# Reading the interface of a minibinder against a CENP-V/GFA domain

The binder covers two neighbouring surfaces of a bacterial CENP-V/GFA domain-containing protein: a C-terminal helix rich in leucine, isoleucine and phenylalanine, and a patch of strands and loops that mixes aromatic and polar side chains.

Target sequence: MEGKCLCGAITVQTPDKTSLDACHCGMCRRWGGGPALGISCGTDVELAGIEKLKVYQSSDWAERAFCGECGSHIYYKLLPTQEYFLPAGLFPDSINFEFTEQIFIDMKPSYYEFANQTVNLTEAEILAKFANLL

Starting 75-residue minibinder: GDVDLSYLRHFPPGFERAVMFLNEIRENGRIPSDAEYDRTLRAIDRAIRSPESTPEVKDFLRRMRRRLRELKAAQ

Computed backbone of the complex, before any changes:
Amino acid sequence: MEGKCLCGAITVQTPDKTSLDACHCGMCRRWGGGPALGISCGTDVELAGIEKLKVYQSSDWAERAFCGECGSHIYYKLLPTQEYFLPAGLFPDSINFEFTEQIFIDMKPSYYEFANQTVNLTEAEILAKFANLL
Amino acid sequence: GDVDLSYLRHFPPGFERAVMFLNEIRENGRIPSDAEYDRTLRAIDRAIRSPESTPEVKDFLRRMRRRLRELKAAQ
Repeated sequence: MEGKCLCGAITVQTPDKTSLDACHCGMCRRWGGGPALGISCGTDVELAGIEKLKVYQSSDWAERAFCGECGSHIYYKLLPTQEYFLPAGLFPDSINFEFTEQIFIDMKPSYYEFANQTVNLTEAEILAKFANLL
Repeated sequence: GDVDLSYLRHFPPGFERAVMFLNEIRENGRIPSDAEYDRTLRAIDRAIRSPESTPEVKDFLRRMRRRLRELKAAQ
């Protein structure tokens, strides 16, 4: 599937994906200005127009990228796995994403609500997914 | 390993670092140096003091810190 930034300078090619998640955590809302509506695109992501791409390495294990011309967020990349996570808004509305999961639901501010029926996970439920490391 | 690392994208860098370090030890048999343990323990302590870390994240960070101290002492 093909997506683009607001000005069209950067385009992306990804595998076909159907699932859309929302993250309500404070870091996602500060970075993007609202809940992060994201698509897990795996490793097979091709970018064009990368001369316009700006990369912010947010940790030793992660980078975030945006268009240097229009500011559109392009991806979050988990460096050890090379996995990409892209904003759903990069893709045309004809792609029928299924809104399946909301995470950090207990951190959602009161001024919005999604009417969609989703699996909703709290921060504690997300943290529990790392318990095997202990 | 059984841990789904995709959820790391939602946590601050100190949390990411601690998870990645523990995962390399547990799943990949890495034997870190004392200096690598100490750098990771300092990153955990910074994340615990961060106003961006919630009480639940801080509690999990303290549990990871305890586990890392145990692993360092055992090698």

All structures and binding outcomes here come from computation, and none has been measured. Each variant is compared with the parent sequence, the best design up to that point.

## 1. H10->M

H10->M leaves predicted affinity about the same. Methionine lies against target C23, I103 and F104 just as histidine does, suggesting that this site does not specifically need the imidazole ring. The parent keeps H10.

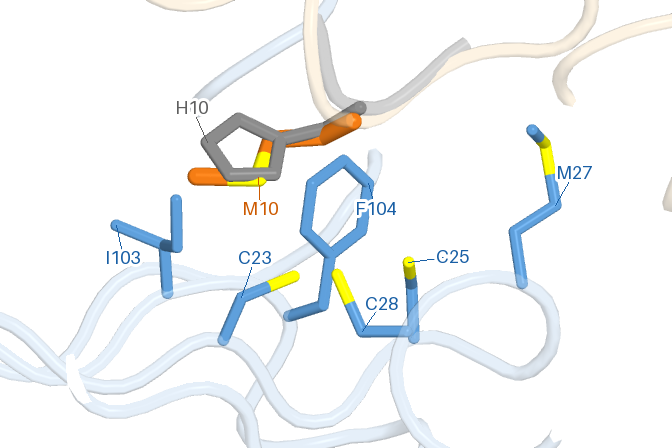
H10->M near target C23, I103 and F104, with the old side chain gray, the new one orange and target residues blue. Dashes in these pictures mark polar contacts in a single prediction; the discussion ignores those that don't recur across predictions.

## 2. P13->R

P13->R is predicted to be harmless but brings no gain. Both residues touch target S59, and arginine finds no salt bridge for its charge. P13 stays.

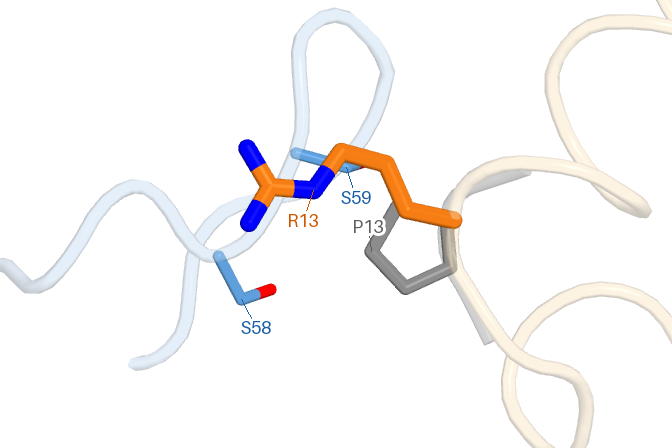
P13->R beside target S58 and S59.

## 3. V19->Q

With V19->Q, the modelled interface deteriorates. Valine rests on target F130 and L133, whereas glutamine reaches only F130. Binder F11 and F15 also lose contact with F130, and binder L22 with L133. A polar amide probably disturbs this hydrophobic cluster, and V19 is retained.

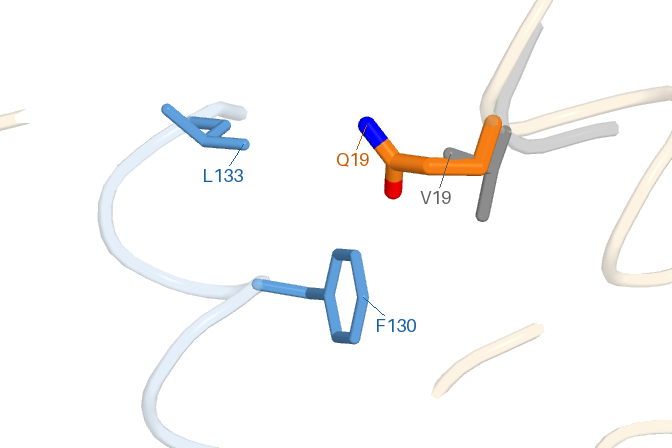
V19->Q with target F130 and L133.

## 4. E16->Q

E16->Q is predicted to bind better. Glutamate hydrogen-bonds to target S59 and Y76, while glutamine in this model keeps only the bond to S59, so extra bonding does not explain the gain. A neutral amide may be cheaper to withdraw from water than a carboxylate that has no positive partner on the target. Q16 enters the parent sequence.

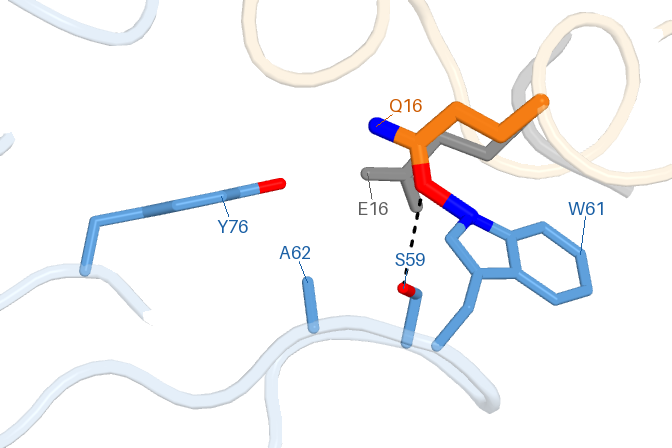
E16->Q among target S59, W61, A62 and Y76.

## 5. E56->D

Predicted affinity is essentially unchanged by E56->D. Binder E56 sits close to target E123, another acid. Aspartate is one carbon shorter but still places a negative charge nearby, so any repulsion presumably persists. The parent is unchanged.

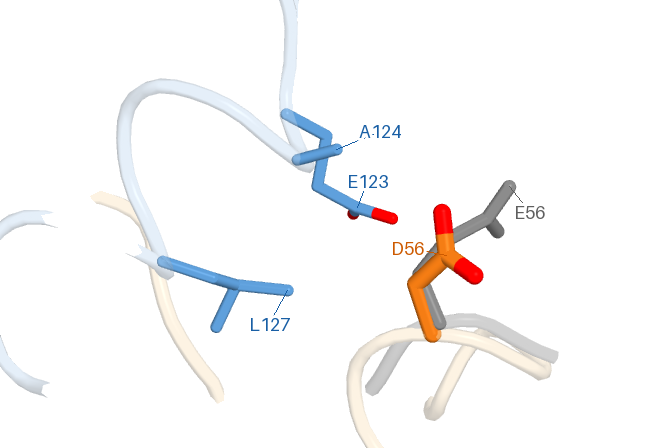
E56->D near target E123, A124 and L127.

## 6. R17->Y

R17->Y is neither a better nor a poorer predicted binder. Tyrosine takes over arginine's contact with target W61, while the hydrogen bond from binder Q16 to target S59 drops out. The aromatic ring offers no evident net advantage, and R17 remains.

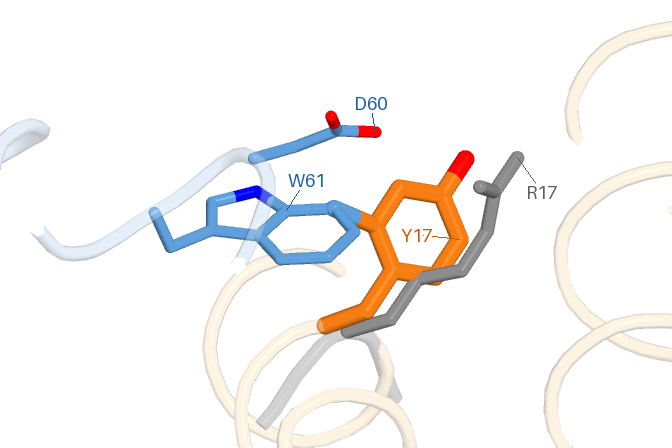
R17->Y beside target D60 and W61.

## 7. E56->N

The modelled interface improves with E56->N. The like-charge pairing with target E123 gives way to a hydrogen bond. Asparagine is nearly the size of the aspartate tried earlier, so the benefit probably comes from exchanging a negative charge for a hydrogen-bond donor, and not from shortening the side chain. N56 joins Q16 in the parent.

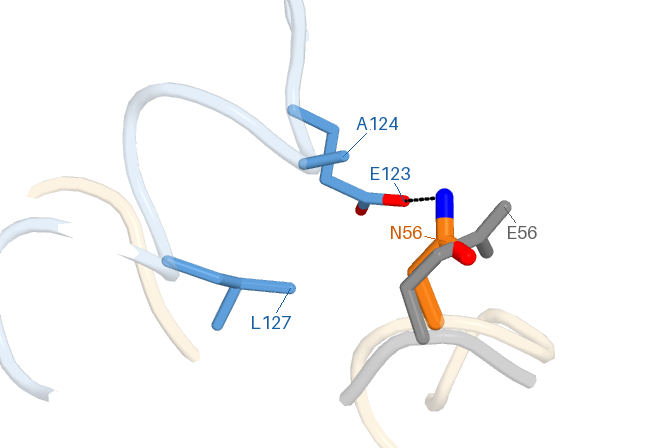
E56->N near target E123, A124 and L127.

## 8. R17->F

R17->F gives a poorer predicted binder and is not kept. Phenylalanine lies against target W61, as arginine and tyrosine do, so the contacts do not explain the decline. The position may prefer a side chain with a polar tip, which both of those have.

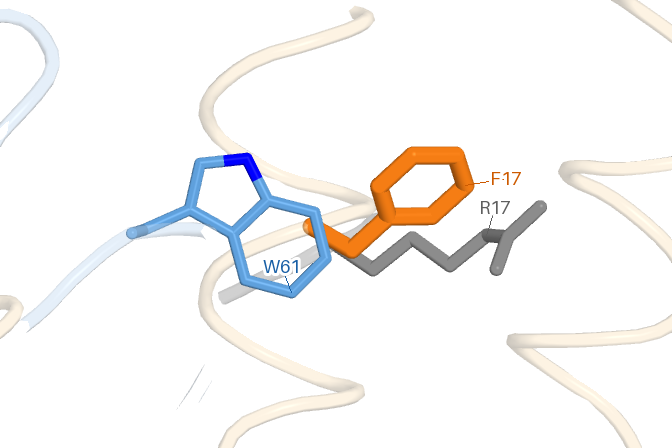
R17->F with target W61.

## 9. M20->W

Predicted affinity is lower with M20->W. Tryptophan keeps methionine's contacts with target W61 and P80 and adds L78 and T81. However, binder L5 loses target T81, and binder Q16 loses its bond to target S59. The bulky, rigid indole may gain its contacts by displacing its neighbours, so M20 stays.

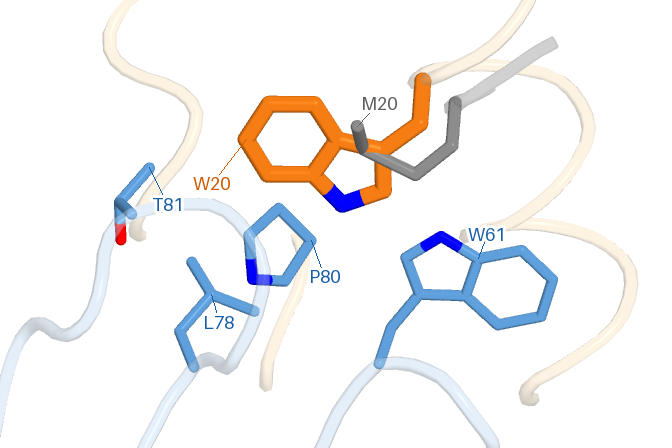
M20->W among target W61, L78, P80 and T81.

## 10. R63->L

R63->L makes little difference to predicted binding. Either side chain leans on L134, the target's last residue. Arginine's hydrocarbon stem apparently serves as well as leucine here, and the parent keeps R63.

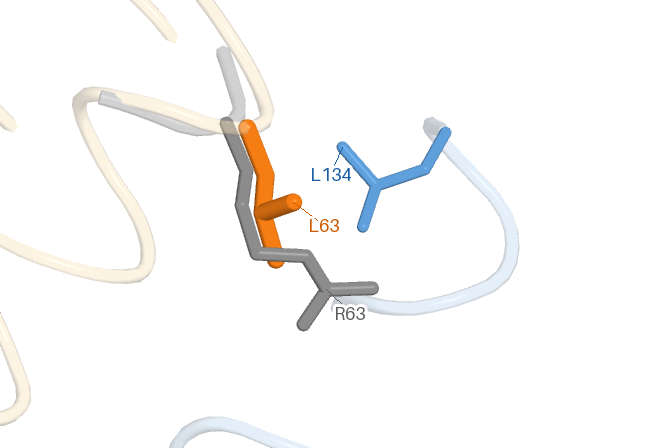
R63->L beside target L134.

## 11. D2->G

D2->G is predicted to be neutral. Aspartate only grazes target N132, and glycine makes no lasting contact, so there is little to lose. Binder R26 gains a hydrogen bond to the backbone of target L133 without a clear overall benefit. D2 remains.

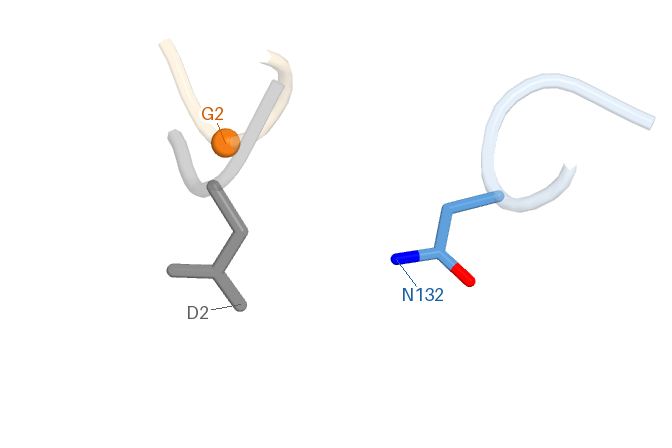
D2->G near target N132.

## 12. V19->I

The modelled interface holds steady with V19->I. Isoleucine preserves both of valine's contacts, target F130 and L133. Taken with the glutamine variant, this suggests that the site needs hydrophobic character and has room for an extra carbon. V19 stays in the parent.

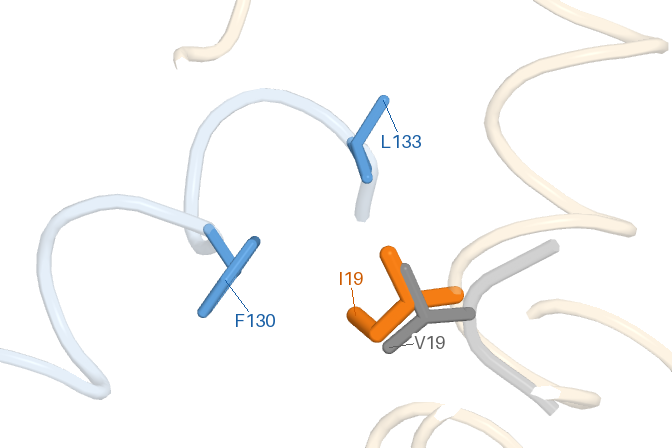
V19->I with target F130 and L133.

## 13. P12->G

P12->G is predicted to be helpful. Proline and glycine each just brush target M27, and binder S6 loses its contact with target F85, so the contacts offer no explanation. Glycine allows backbone angles that proline forbids, which may let the loop between the binder's first two helices settle more comfortably. G12 is carried forward with Q16 and N56.

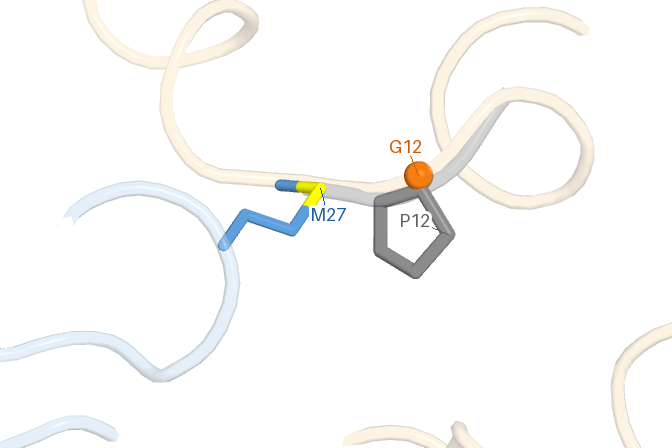
P12->G near target M27.

## 14. F11->N

F11->N is predicted to bind much worse. Phenylalanine nestles among target F104, I126, L127 and F130, linking the C-terminal helix to the rest of the site. The small, polar asparagine only skims target M27, L127 and F130, probably leaving this hydrophobic pocket unfilled. New contacts elsewhere, including a hydrogen bond from binder Y7 to target E101, do not compensate. F11 is retained.

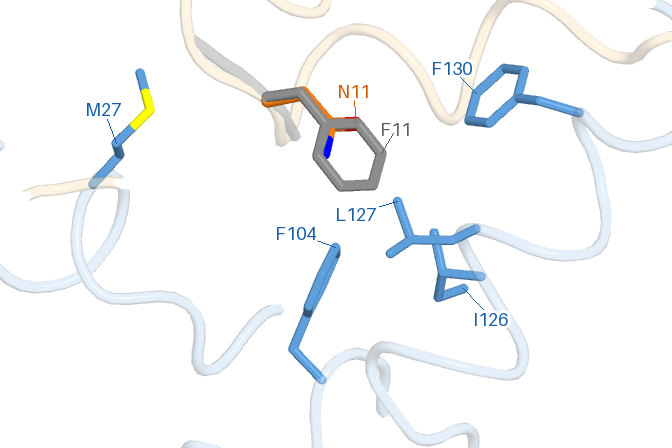
F11->N among target M27, F104, I126, L127 and F130.

## 15. F15->Q

With F15->Q, predicted affinity is far lower. The phenyl ring covers target L127 and F130, whereas glutamine scarcely reaches L127. Binder V19, V57 and F60 also lose contacts with target L133, L127 and A131, respectively. F15 therefore seems to support packing along the whole target helix, and hydrogen bonds gained elsewhere cannot replace it. The parent keeps F15.

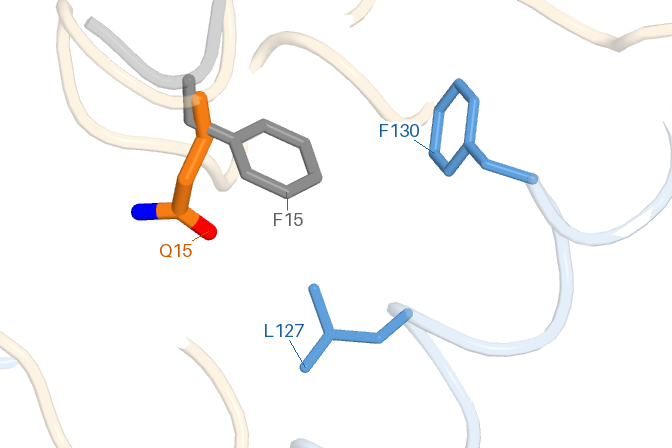
F15->Q with target L127 and F130.

## 16. R26->K

R26->K is predicted to bind about as well as the parent. Lysine keeps the hydrogen bond to the backbone of target N132 but gives up arginine's packing against N132 and L133. Either long, basic donor appears adequate, and R26 stays.

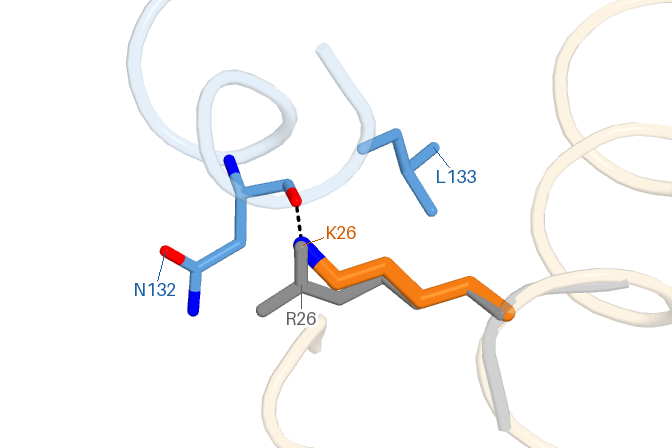
R26->K beside target N132 and L133.

## 17. N23->F

N23->F has no clear effect on predicted affinity. Asparagine makes only glancing contact with target L133, while phenylalanine sits against it. Binder V3, V19 and L22 already flank that leucine, so further cover may add little. The substitution is not adopted.

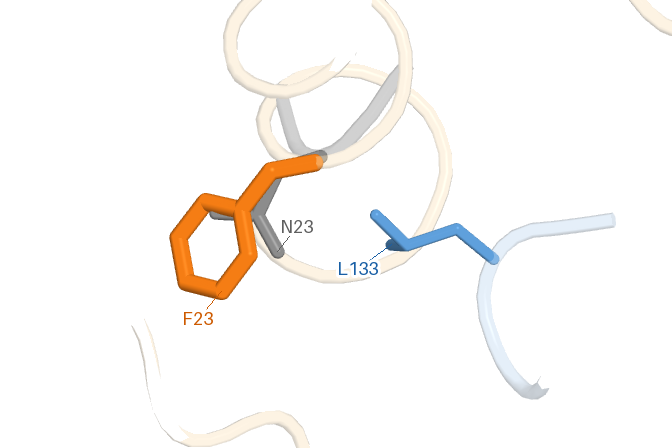
N23->F beside target L133.

## The resulting design

The best design overall combines P12->G/E16->Q/E56->N. It is a far better predicted binder than the starting sequence, and its interface is modelled with confidence. In this model, binder Q16 hydrogen-bonds to both target S59 and Y76, so the Y76 bond missing in variant 4 is not a fixed cost of glutamine.

Final sequence: GDVDLSYLRHFGPGFQRAVMFLNEIRENGRIPSDAEYDRTLRAIDRAIRSPESTPNVKDFLRRMRRRLRELKAAQ

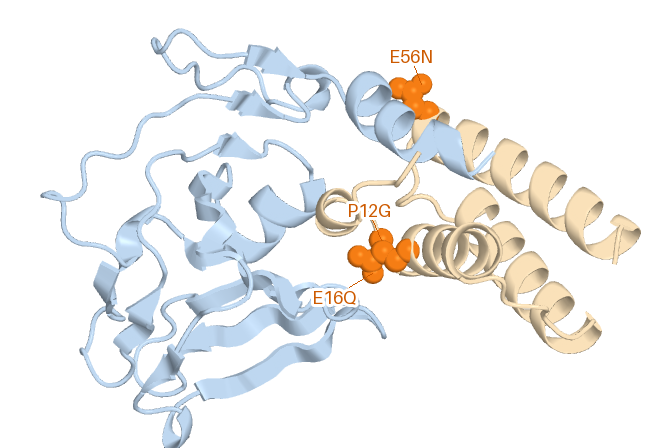
The final complex, with the target pale blue, the binder pale orange and side chains that differ from the start as orange spheres.

## What this target wants from a binder

The predictions favor a hydrophobic grip on the target's C-terminal helix, around I126, L127, F130 and L133. Binder F11 and F15 carry this grip and are best kept large and nonpolar, with valine or isoleucine at position 19. Polar amides are predicted to be harmful at all three positions. Binder Y7 and F60 also lie along this helix, though neither is varied here.

At the polar contacts, the predictions favor neutral amides over acids: glutamine at binder position 16, facing target S59 and Y76, and asparagine at 56, facing target E123. They also prefer glycine to proline at binder position 12.

Beside target W61, they favor keeping methionine at binder position 20 and arginine or tyrosine at 17, and avoiding tryptophan at 20 and phenylalanine at 17. Binder positions 2, 10, 13, 23, 26 and 63 tolerate the substitutions tried, with no predicted gain.